# Reading a nanobody interface on the toxin RelE

The target is the addiction module toxin RelE from Akkermansiaceae, and the binder is a nanobody; both chains are numbered sequentially from their first residue shown.

Target sequence: MSKWNIIEAAQYHRDLKKMLKKYPRETRQMLVNLVRYREALEGCDNPLLLVQFPFVHRETSGCHALTQQPLSSAAQTRLYLYCHIDEHNLHLICLGDKHSQPGDNRFCSEYVKNLKS

Starting binder sequence: EVQLVESGGGLVQPGGSLRLSCAASGRDSGDYNIAWFRQAPGQEREFVAGINKIIDLPLYADSVRGRFTNSRDNSKNTLYLQMNSLRAEDTAVYYCAALSLLHIFFRRPRRQEAYWGQGTLVTVSS

Predicted structure:
Amino acid sequence: MSKWNIIEAAQYHRDLKKMLKKYPRETRQMLVNLVRYREALEGCDNPLLLVQFPFVHRETSGCHALTQQPLSSAAQTRLYLYCHIDEHNLHLICLGDKHSQPGDNRFCSEYVKNLKS
Amino acid sequence: EVQLVESGGGLVQPGGSLRLSCAASGRDSGDYNIAWFRQAPGQEREFVAGINKIIDLPLYADSVRGRFTNSRDNSKNTLYLQMNSLRAEDTAVYYCAALSLLHIFFRRPRRQEAYWGQGTLVTVSS
């Protein structure tokens, strides 16, 4: 039985729908890395060590972002899926590109503050 | 709306095989992922296997990995589950479910988040 709960924010669903339409190949590649990340969580005693994956990045919000690394030569953009770990909850918060990063990080900061009340 | 028809259940000996089918139909049926869940007596419904249309990646519960194989026929909107090396603990009612394409991990949906078939019984017994 998995000890990990996946919590998907409404903003994440809206962003995912949009990026699947706009950047289907890039979004698919990033989602494969999300599956890999989830599988690694199942076997990991310390989730902070997962930042060693090349597709995991630490963000200014204190959240982590998953990307579509390795980047395909045909990729039109790099996508960032913002997530946060709280206990055994993996929160999928929002999804954006390089241009939306400042707003995405602000959104993630607010999201995490609301978790801690 | 989405309608789901499961078939292929039955009685089989331990070590045996069965192949389940789940045909999806209805006006919006193409807008959903189809996945297999099962419920043994006294247990909660659990994920078994599915193929996410977006990532085209088969996903399996740990308990069935290596023994069950899923596949889909996109032209018929049908998901198949080949079950090999069956064990007594695989005895359950097997349901297919239509889930949002956005549910990458096939987590157990709330009742209103999915359309469910009526189920097909698989019994593994000597």
């Amino acid at each position: 039985m998995s000890k990990w709960n996946i919590i998907e924010a409404a903003q994440y669903h809206r962003d995912l729908k949009k990026m699947l339409k706009k950047y289907p190949r890039e979004t698919r590649q990033m989602l494969v890395n999300l599956v890999r990340y989830r599988e690694a969580l199942e076997g990991c005693d310390n989730p902070l060590l997962l930042v060693q994956f090349p597709f995991v990045h630490r963000e200014t919000s204190g959240c982590h972002a998953l990307t579509q690394q390795p980047l395909s030569s045909a990729a039109q953009t790099r996508l960032y899926l913002y997530c946060h770990i709280d206990e055994h909850n993996l929160h999928l918060i929002c999804l954006g590109d390089k241009h939306s990063q400042p707003g995405d990080n602000r959104f993630c900061s607010e999201y995490v503050k609301n978790l801690k009340s | 709306e989405v309608q789901l028809v499961e078939s292929g259940g039955g009685l089989v000996q331990p070590g045996g095989s069965l192949r389940l089918s789940c045909a999806a139909s209805g006006r919006d049926s193409g807008d959903y992922n189809i996945a297999w869940f099962r419920q043994a007596p006294g247990q909660e419904r659990e994920f078994v296997a599915g193929i996410n249309k977006i990532i085209d990646l088969p996903l399996y519960a740990d308990s069935v990995r290596g023994r069950f194989t899923n596949s889909r026929d996109n032209s018929k909107n049908t998901l198949y589950l080949q079950m090999n090396s069956l064990r007594a603990e695989d005895t359950a009612v097997y349901y297919c479910a239509a889930l949002s394409l956005l549910h990458i991990f096939f987590r157990r949906p709330r009742r209103q988040e999915a359309y469910w078939g009526q189920g097909t019984l698989v019994t593994v017994s000597s």

The structures and the binding outcomes below are all computed from modelled complexes of target and binder; none is measured.

## CDR2 and the CDR3 tip against the target's helices

In the starting design, Leu57 in CDR2 rests on the target's Val35, while nearby Leu59 has no steady contact with the target. One step makes two substitutions, Leu57→Tyr and Leu59→Pro. Does an aromatic ring with a hydroxyl serve better than a plain aliphatic side chain here?

Prediction: binding is essentially unchanged, so the starting design remains the current lead. Tyr57 keeps the contact with Val35 and adds packing and a hydrogen bond to the target's Glu39, while Pro59 still touches nothing steadily. Perhaps the new polar contact is offset by a cost elsewhere, but the contacts do not show one.

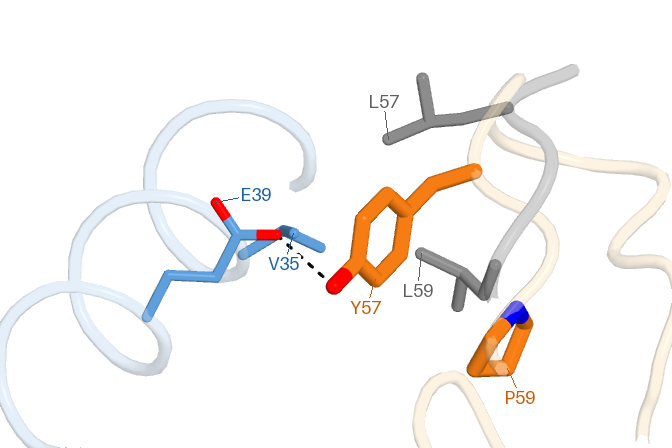
Close-up of Leu57→Tyr and Leu59→Pro with the target's Val35 and Glu39; the old side chains are gray, the new ones orange and the target's residues blue. The close-ups each come from a single predicted structure, whose polar contacts are dashed; some don't hold up in repeat predictions, and the text doesn't count them.

The next step pairs Ile54→Phe in CDR2 with Phe105→Gly in CDR3. In the current lead, Ile54 sits against the target's Leu20, and Phe105 fills a largely greasy site formed by Ile6, Leu34, Val35 and Arg38. What happens when one position gains a ring and the other loses its whole side chain?

Prediction: the variant is a poorer predicted binder, and the current lead stays. The model does not settle on a trustworthy placement, so no new contacts can be read. A likely reason is that glycine has no side chain to fill the site Phe105 occupied, although the change at Ile54 may also contribute.

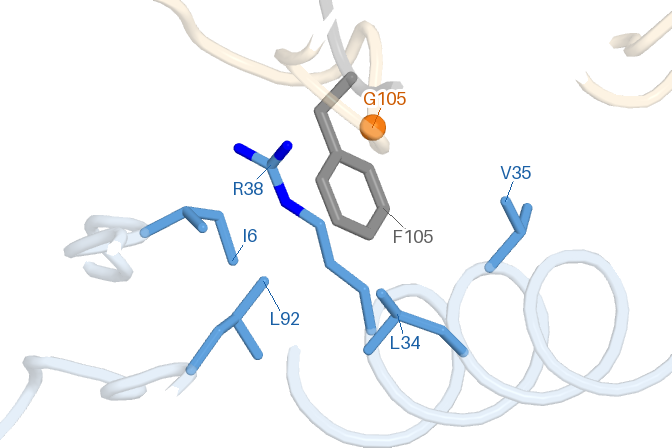
Close-up of Phe105→Gly with the target's Ile6, Leu34, Val35, Arg38 and Leu92.

Ile55 in CDR2 lies on the target's Leu31 and Val32, and His103 in CDR3 only grazes the target's Glu8. Now consider Ile55→Phe together with His103→Asn. Does a larger hydrophobic group at 55 pay off?

Prediction: affinity is expected to stay about the same, and the current lead is kept. Phe55 holds on to Leu31 and Val32 and also reaches Val35, whereas Asn103 makes no steady contact. Phenylalanine is hydrophobic like isoleucine, which probably explains why this greasy surface accepts it.

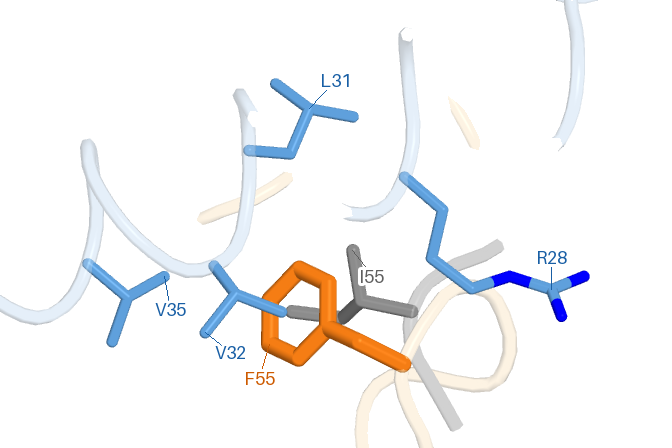
Close-up of Ile55→Phe with the target's Arg28, Leu31, Val32 and Val35.

## The charged stretch of CDR3

Arg107 in CDR3 makes only light contact with the target's Ile6 and Glu8. A single substitution, Arg107→Asp, reverses its charge. Which sign suits this spot?

Prediction: binding is stronger, and the Asp107 design becomes the current lead. Asp107 forms a salt bridge with the target's Arg38. Nearby, His103 gains a hydrogen bond to Glu8, and Arg108 gains one to the target's Asn5. The probable reason is simple charge matching, with a negative side chain facing a positive one.

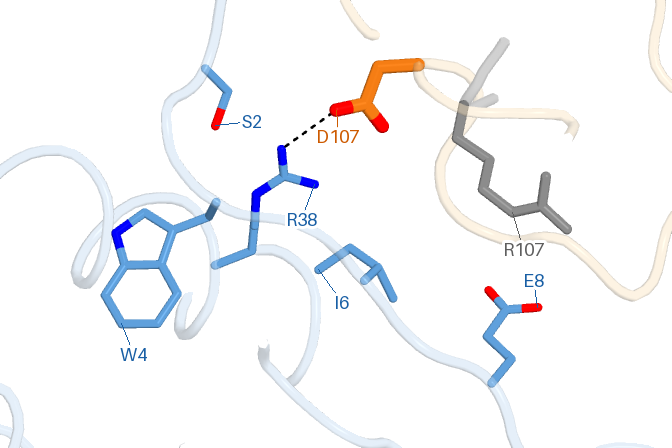
Close-up of Arg107→Asp with the target's Ser2, Trp4, Ile6, Glu8 and Arg38.

The following step combines Ile55→Val with Phe105→Asp. Ile55 still rests on Leu31 and Val32, and Phe105 still occupies its site among Ile6, Leu34, Val35 and Arg38. Can an acid at 105 exploit Arg38 as the one at 107 does?

Prediction: the change is expected to reduce affinity greatly, so the current lead does not move. The model finds no placement it can trust. Aspartate is small and charged, which probably suits the hydrophobic residues around position 105 badly, even with an arginine close by. The trimmed side chain at 55 may share the blame.

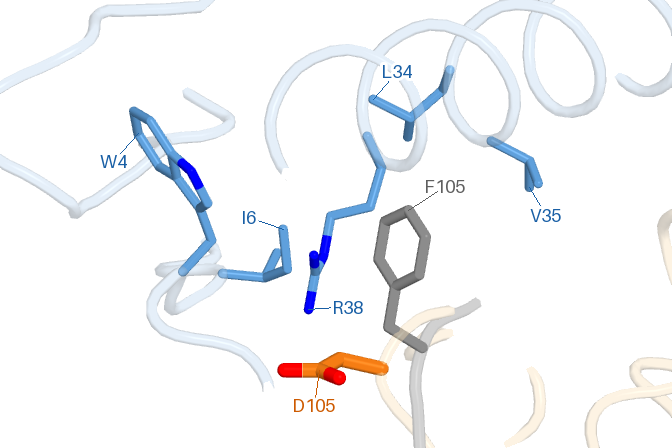
Close-up of Phe105→Asp with the target's Trp4, Ile6, Leu34, Val35 and Arg38.

His103 now hydrogen-bonds to the target's Glu8, while Pro109, further along CDR3, touches nothing on the target. The substitutions are His103→Arg and Pro109→Ile. Is it worth disturbing an existing hydrogen bond?

Prediction: the pair is predicted to boost binding, and it is carried forward as the current lead. Arg103 makes only slight contact with Glu8, and Ile109 makes none, but the side chain of Arg108 gains a hydrogen bond to the backbone of the target's Ser2. Arginine's positive charge near Glu8 may help, yet the contacts do not settle which substitution matters.

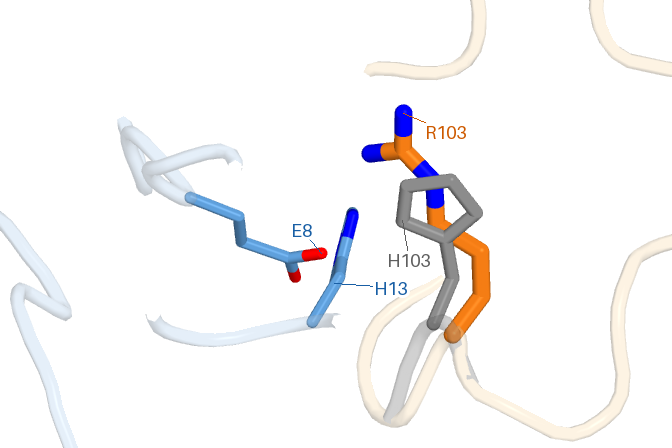
Close-up of His103→Arg with the target's Glu8 and His13.

## CDR2 position 57 and its CDR3 neighbours

In the current lead, Leu57 lies on Val35 and Arg103 brushes Glu8. The next step tries Leu57→Pro with Arg103→Tyr. Can a ring at 103 make up for a smaller, stiffer residue at 57?

Prediction: the variant is predicted to diminish binding, and the current lead stands. Pro57 loses the contact with Val35. Tyr103 packs against the target's His13, and Ile54 picks up Arg28, but Ile55 lets go of Arg28 and Arg108 loses its hydrogen bond to the backbone of Ser2. The lost hydrophobic contact at 57 is a plausible cause, though the two substitutions cannot be separated.

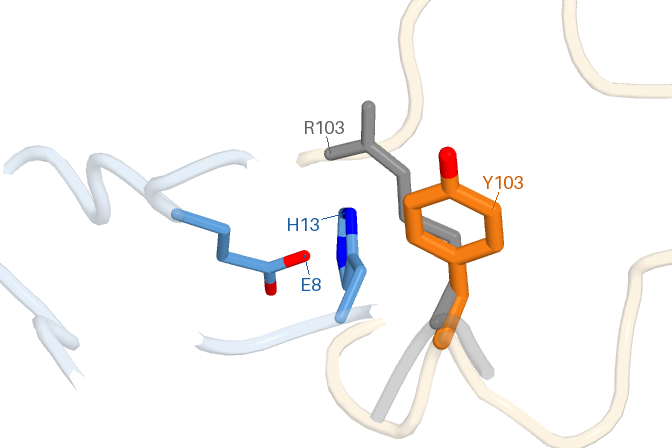
Close-up of Arg103→Tyr with the target's Glu8 and His13.

Leu57 again starts on Val35, and Ile104 in CDR3 rests on Leu31. This time the substitutions are Leu57→Ile, a change of shape only, and Ile104→Ser, which swaps a greasy side chain for a small polar one. Does giving up hydrophobic surface at 104 cost the design?

Prediction: binding is much stronger, and this pair joins the current lead. Ser104 hydrogen-bonds to the target's Tyr12, and its backbone bonds to Glu8. Phe105 also gains a backbone hydrogen bond to Glu8, Ile54 reaches Leu31, and Leu102 packs on His13. In exchange, Ile57 touches Val32 and Val35 only lightly, and Arg108 loses its bond to the backbone of Ser2. Serine's polarity beside Tyr12 is a likely contributor, but Leu57→Ile is not tested apart from it.

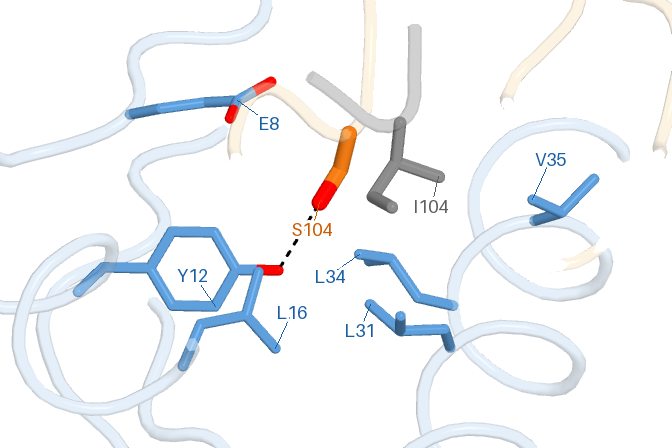
Close-up of Ile104→Ser with the target's Glu8, Tyr12, Leu16, Leu31, Leu34 and Val35.

## CDR1, away from the contact surface

Asp28 in CDR1 has no steady contact with the target. The single substitution Asp28→Thr removes its negative charge. Should a residue that touches nothing matter?

Prediction: the variant is a far poorer predicted binder, and the current lead is unchanged. No trustworthy placement emerges for Thr28. Because Asp28 does not meet the target, the contacts offer no explanation; an indirect effect of losing the charge is possible, but unproven.

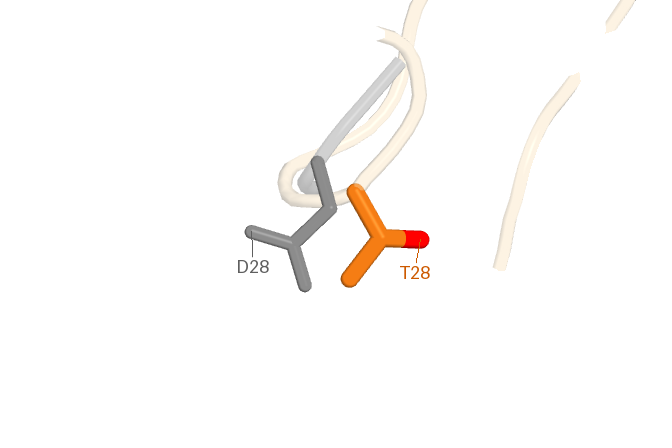
Close-up of Asp28→Thr, with the variant laid onto the earlier design's pose; no target residue is close enough to be drawn.

## Along CDR3, in and beside the contact surface

Ser104 now holds Tyr12 and, through its backbone, Glu8. Phe105 packs among Ile6, Leu34, Val35, Arg38 and Leu92, with its own backbone bond to Glu8. The next step makes Ser104→Lys and Phe105→Tyr. Do a long positive chain and an added hydroxyl fit here?

Prediction: binding is far weaker, so both residues stay as they are in the current lead. The model gives no reliable placement for the pair. Lysine is much bulkier than serine, and tyrosine brings a polar group to a mostly hydrophobic site; either could be responsible.

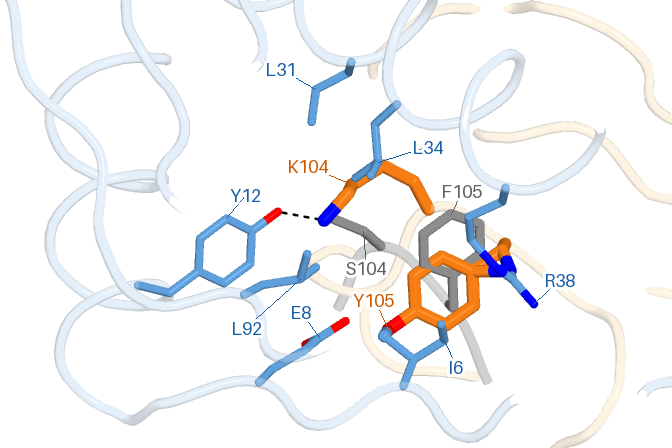
Close-up of Phe105→Tyr and Ser104→Lys with the target's Ile6, Glu8, Tyr12, Leu31, Leu34, Arg38 and Leu92.

Arg108 both packs on the target's Asn5 and hydrogen-bonds to it, while Glu113 has no steady contact. Consider Arg108→Gln with Glu113→Asp. Is a shorter, neutral side chain enough at 108?

Prediction: affinity is expected to fall sharply, and the current lead holds. No confident arrangement is found. Glutamine can still hydrogen-bond, but it is shorter than arginine and uncharged, so it may not replace what Arg108 provides. Glu113→Asp keeps the charge, though its share is unknown.

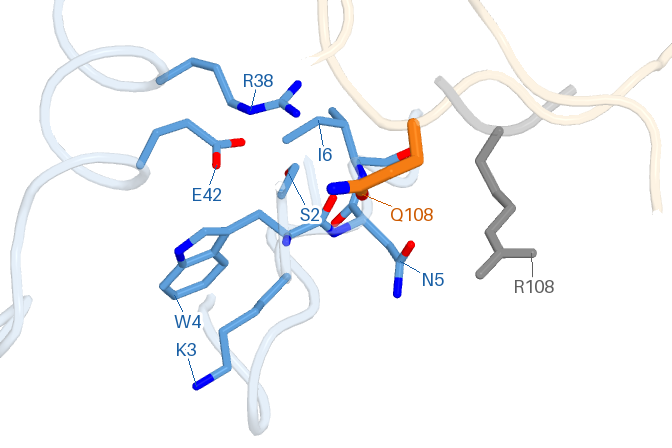
Close-up of Arg108→Gln, with the variant laid onto the earlier design's pose, and the target's Ser2, Lys3, Trp4, Asn5, Ile6, Arg38 and Glu42.

Leu99, near the start of CDR3, does not touch the target steadily. Leu99→Phe is made alone. Does a larger hydrophobic side chain find something to hold?

Prediction: the variant is a poorer predicted binder, and Leu99 remains in the current lead. Phe99 makes no steady contact either, so the contacts do not account for the loss. The extra bulk may disturb the loop itself.

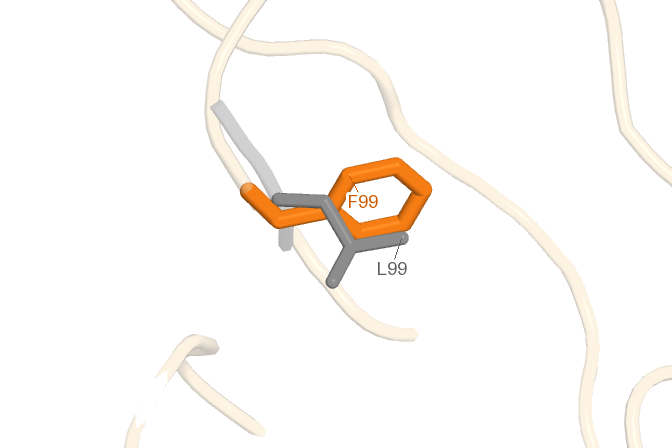
Close-up of Leu99→Phe; no target residue is close enough to be drawn.

Arg108→Gln returns with a different partner, Gln112→Glu. Arg108 still engages Asn5, and Gln112 touches nothing on the target. Does the change of partner alter the result?

Prediction: binding is again much weaker, and the current lead is retained. As before, the model cannot place the variant reliably. The repeat fits the idea that glutamine is a poor stand-in for arginine at 108, although neither pair isolates it.

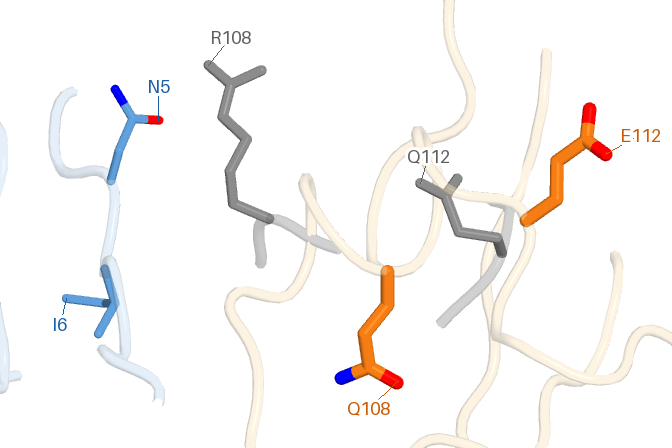
Close-up of Arg108→Gln and Gln112→Glu, with the variant laid onto the earlier design's pose, and the target's Asn5 and Ile6.

Ser100 and Phe106 both lack steady contact with the target. The substitutions are Ser100→Asn and Phe106→Pro. Can new contacts be won from these quiet positions?

Prediction: the pair is predicted to diminish binding, and the current lead persists. Yet Asn100 packs on and hydrogen-bonds to His13, Ile54 reaches Leu16, and Arg103 packs on Glu8 and bonds to the backbone of Ile6. Asp62 also moves away from the like-charged Glu42. These gains do not explain the poorer outcome, which is a warning against simply counting contacts.

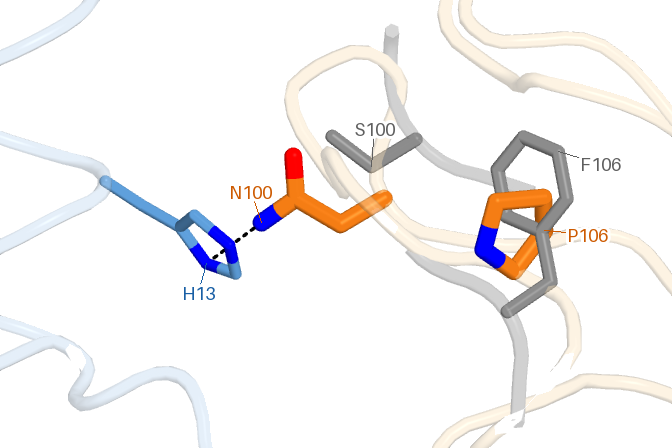
Close-up of Ser100→Asn and Phe106→Pro with the target's His13.

Finally, Ser100→Asn is made alone, again replacing a residue with no steady target contact. Is asparagine acceptable without the proline?

Prediction: the variant is a far poorer predicted binder, and the current lead survives. No dependable placement appears, and the contacts give no reason. Asparagine is larger than serine, so crowding within the loop is possible. Its harm here does not depend on Phe106→Pro.

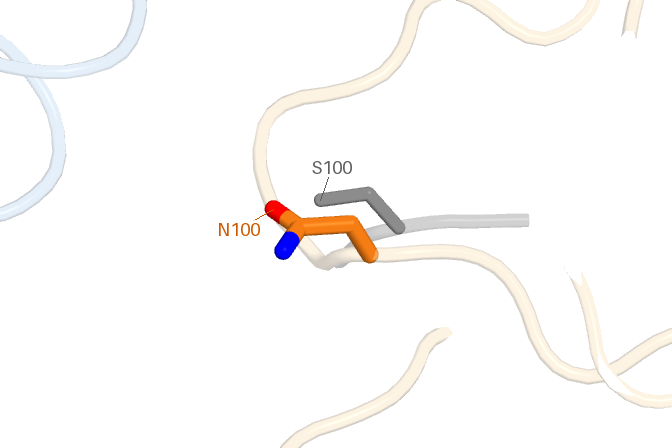
Close-up of Ser100→Asn; no target residue is close enough to be drawn.

## The finished design

The overall best is the current lead, carrying Leu57→Ile, His103→Arg, Ile104→Ser, Arg107→Asp and Pro109→Ile. It is predicted to bind far better than the starting design, with a confidently modelled interface.

Final binder sequence: EVQLVESGGGLVQPGGSLRLSCAASGRDSGDYNIAWFRQAPGQEREFVAGINKIIDIPLYADSVRGRFTNSRDNSKNTLYLQMNSLRAEDTAVYYCAALSLLRSFFDRIRRQEAYWGQGTLVTVSS

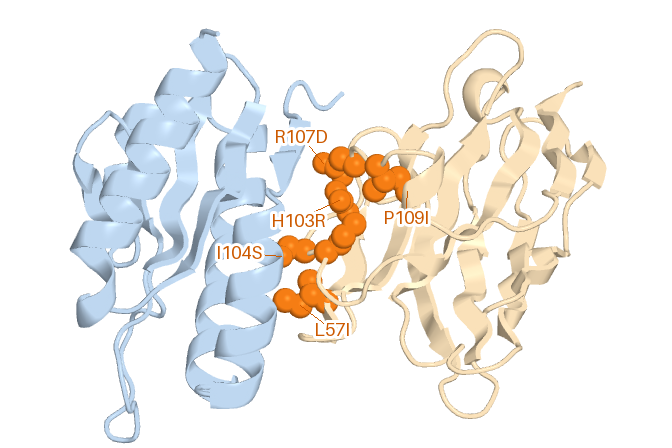
The whole final complex, with the target pale blue, the binder pale orange and the side chains that differ from the start shown as orange spheres.

## What this target wants from a binder

The predictions favor hydrophobic side chains from CDR2 on the target's helices: Ile54 and Ile55 over Leu20, Leu31 and Val32, with Leu59 resting on Val35. Position 55 appears to tolerate phenylalanine, and position 57 tyrosine; proline at 57 is doubtful, having been tried only alongside another change.

In CDR3, Leu102 packs on His13, Leu16 and Lys17. Phe105 looks central: every design that replaces it, whether with glycine, aspartate or tyrosine, is predicted to be worse, though always with a second substitution present. Beside it, a small polar residue such as Ser104 suits Tyr12, and a bulky lysine is best avoided.

Charge matters at the edge. Asp107 opposite Arg38 is the clearest lesson, because that substitution was tested alone. Arg108 on Asn5 seems worth keeping, and Arg103 near Glu8 is favored with less certainty. Asp62 still lies near the like-charged Glu42, an unresolved flaw.

Last, the predictions favor leaving Asp28, Leu99 and Ser100 alone. None touches the target steadily in the final design, yet the single substitutions tried there are all predicted to weaken binding. A residue without contacts is not necessarily free to change.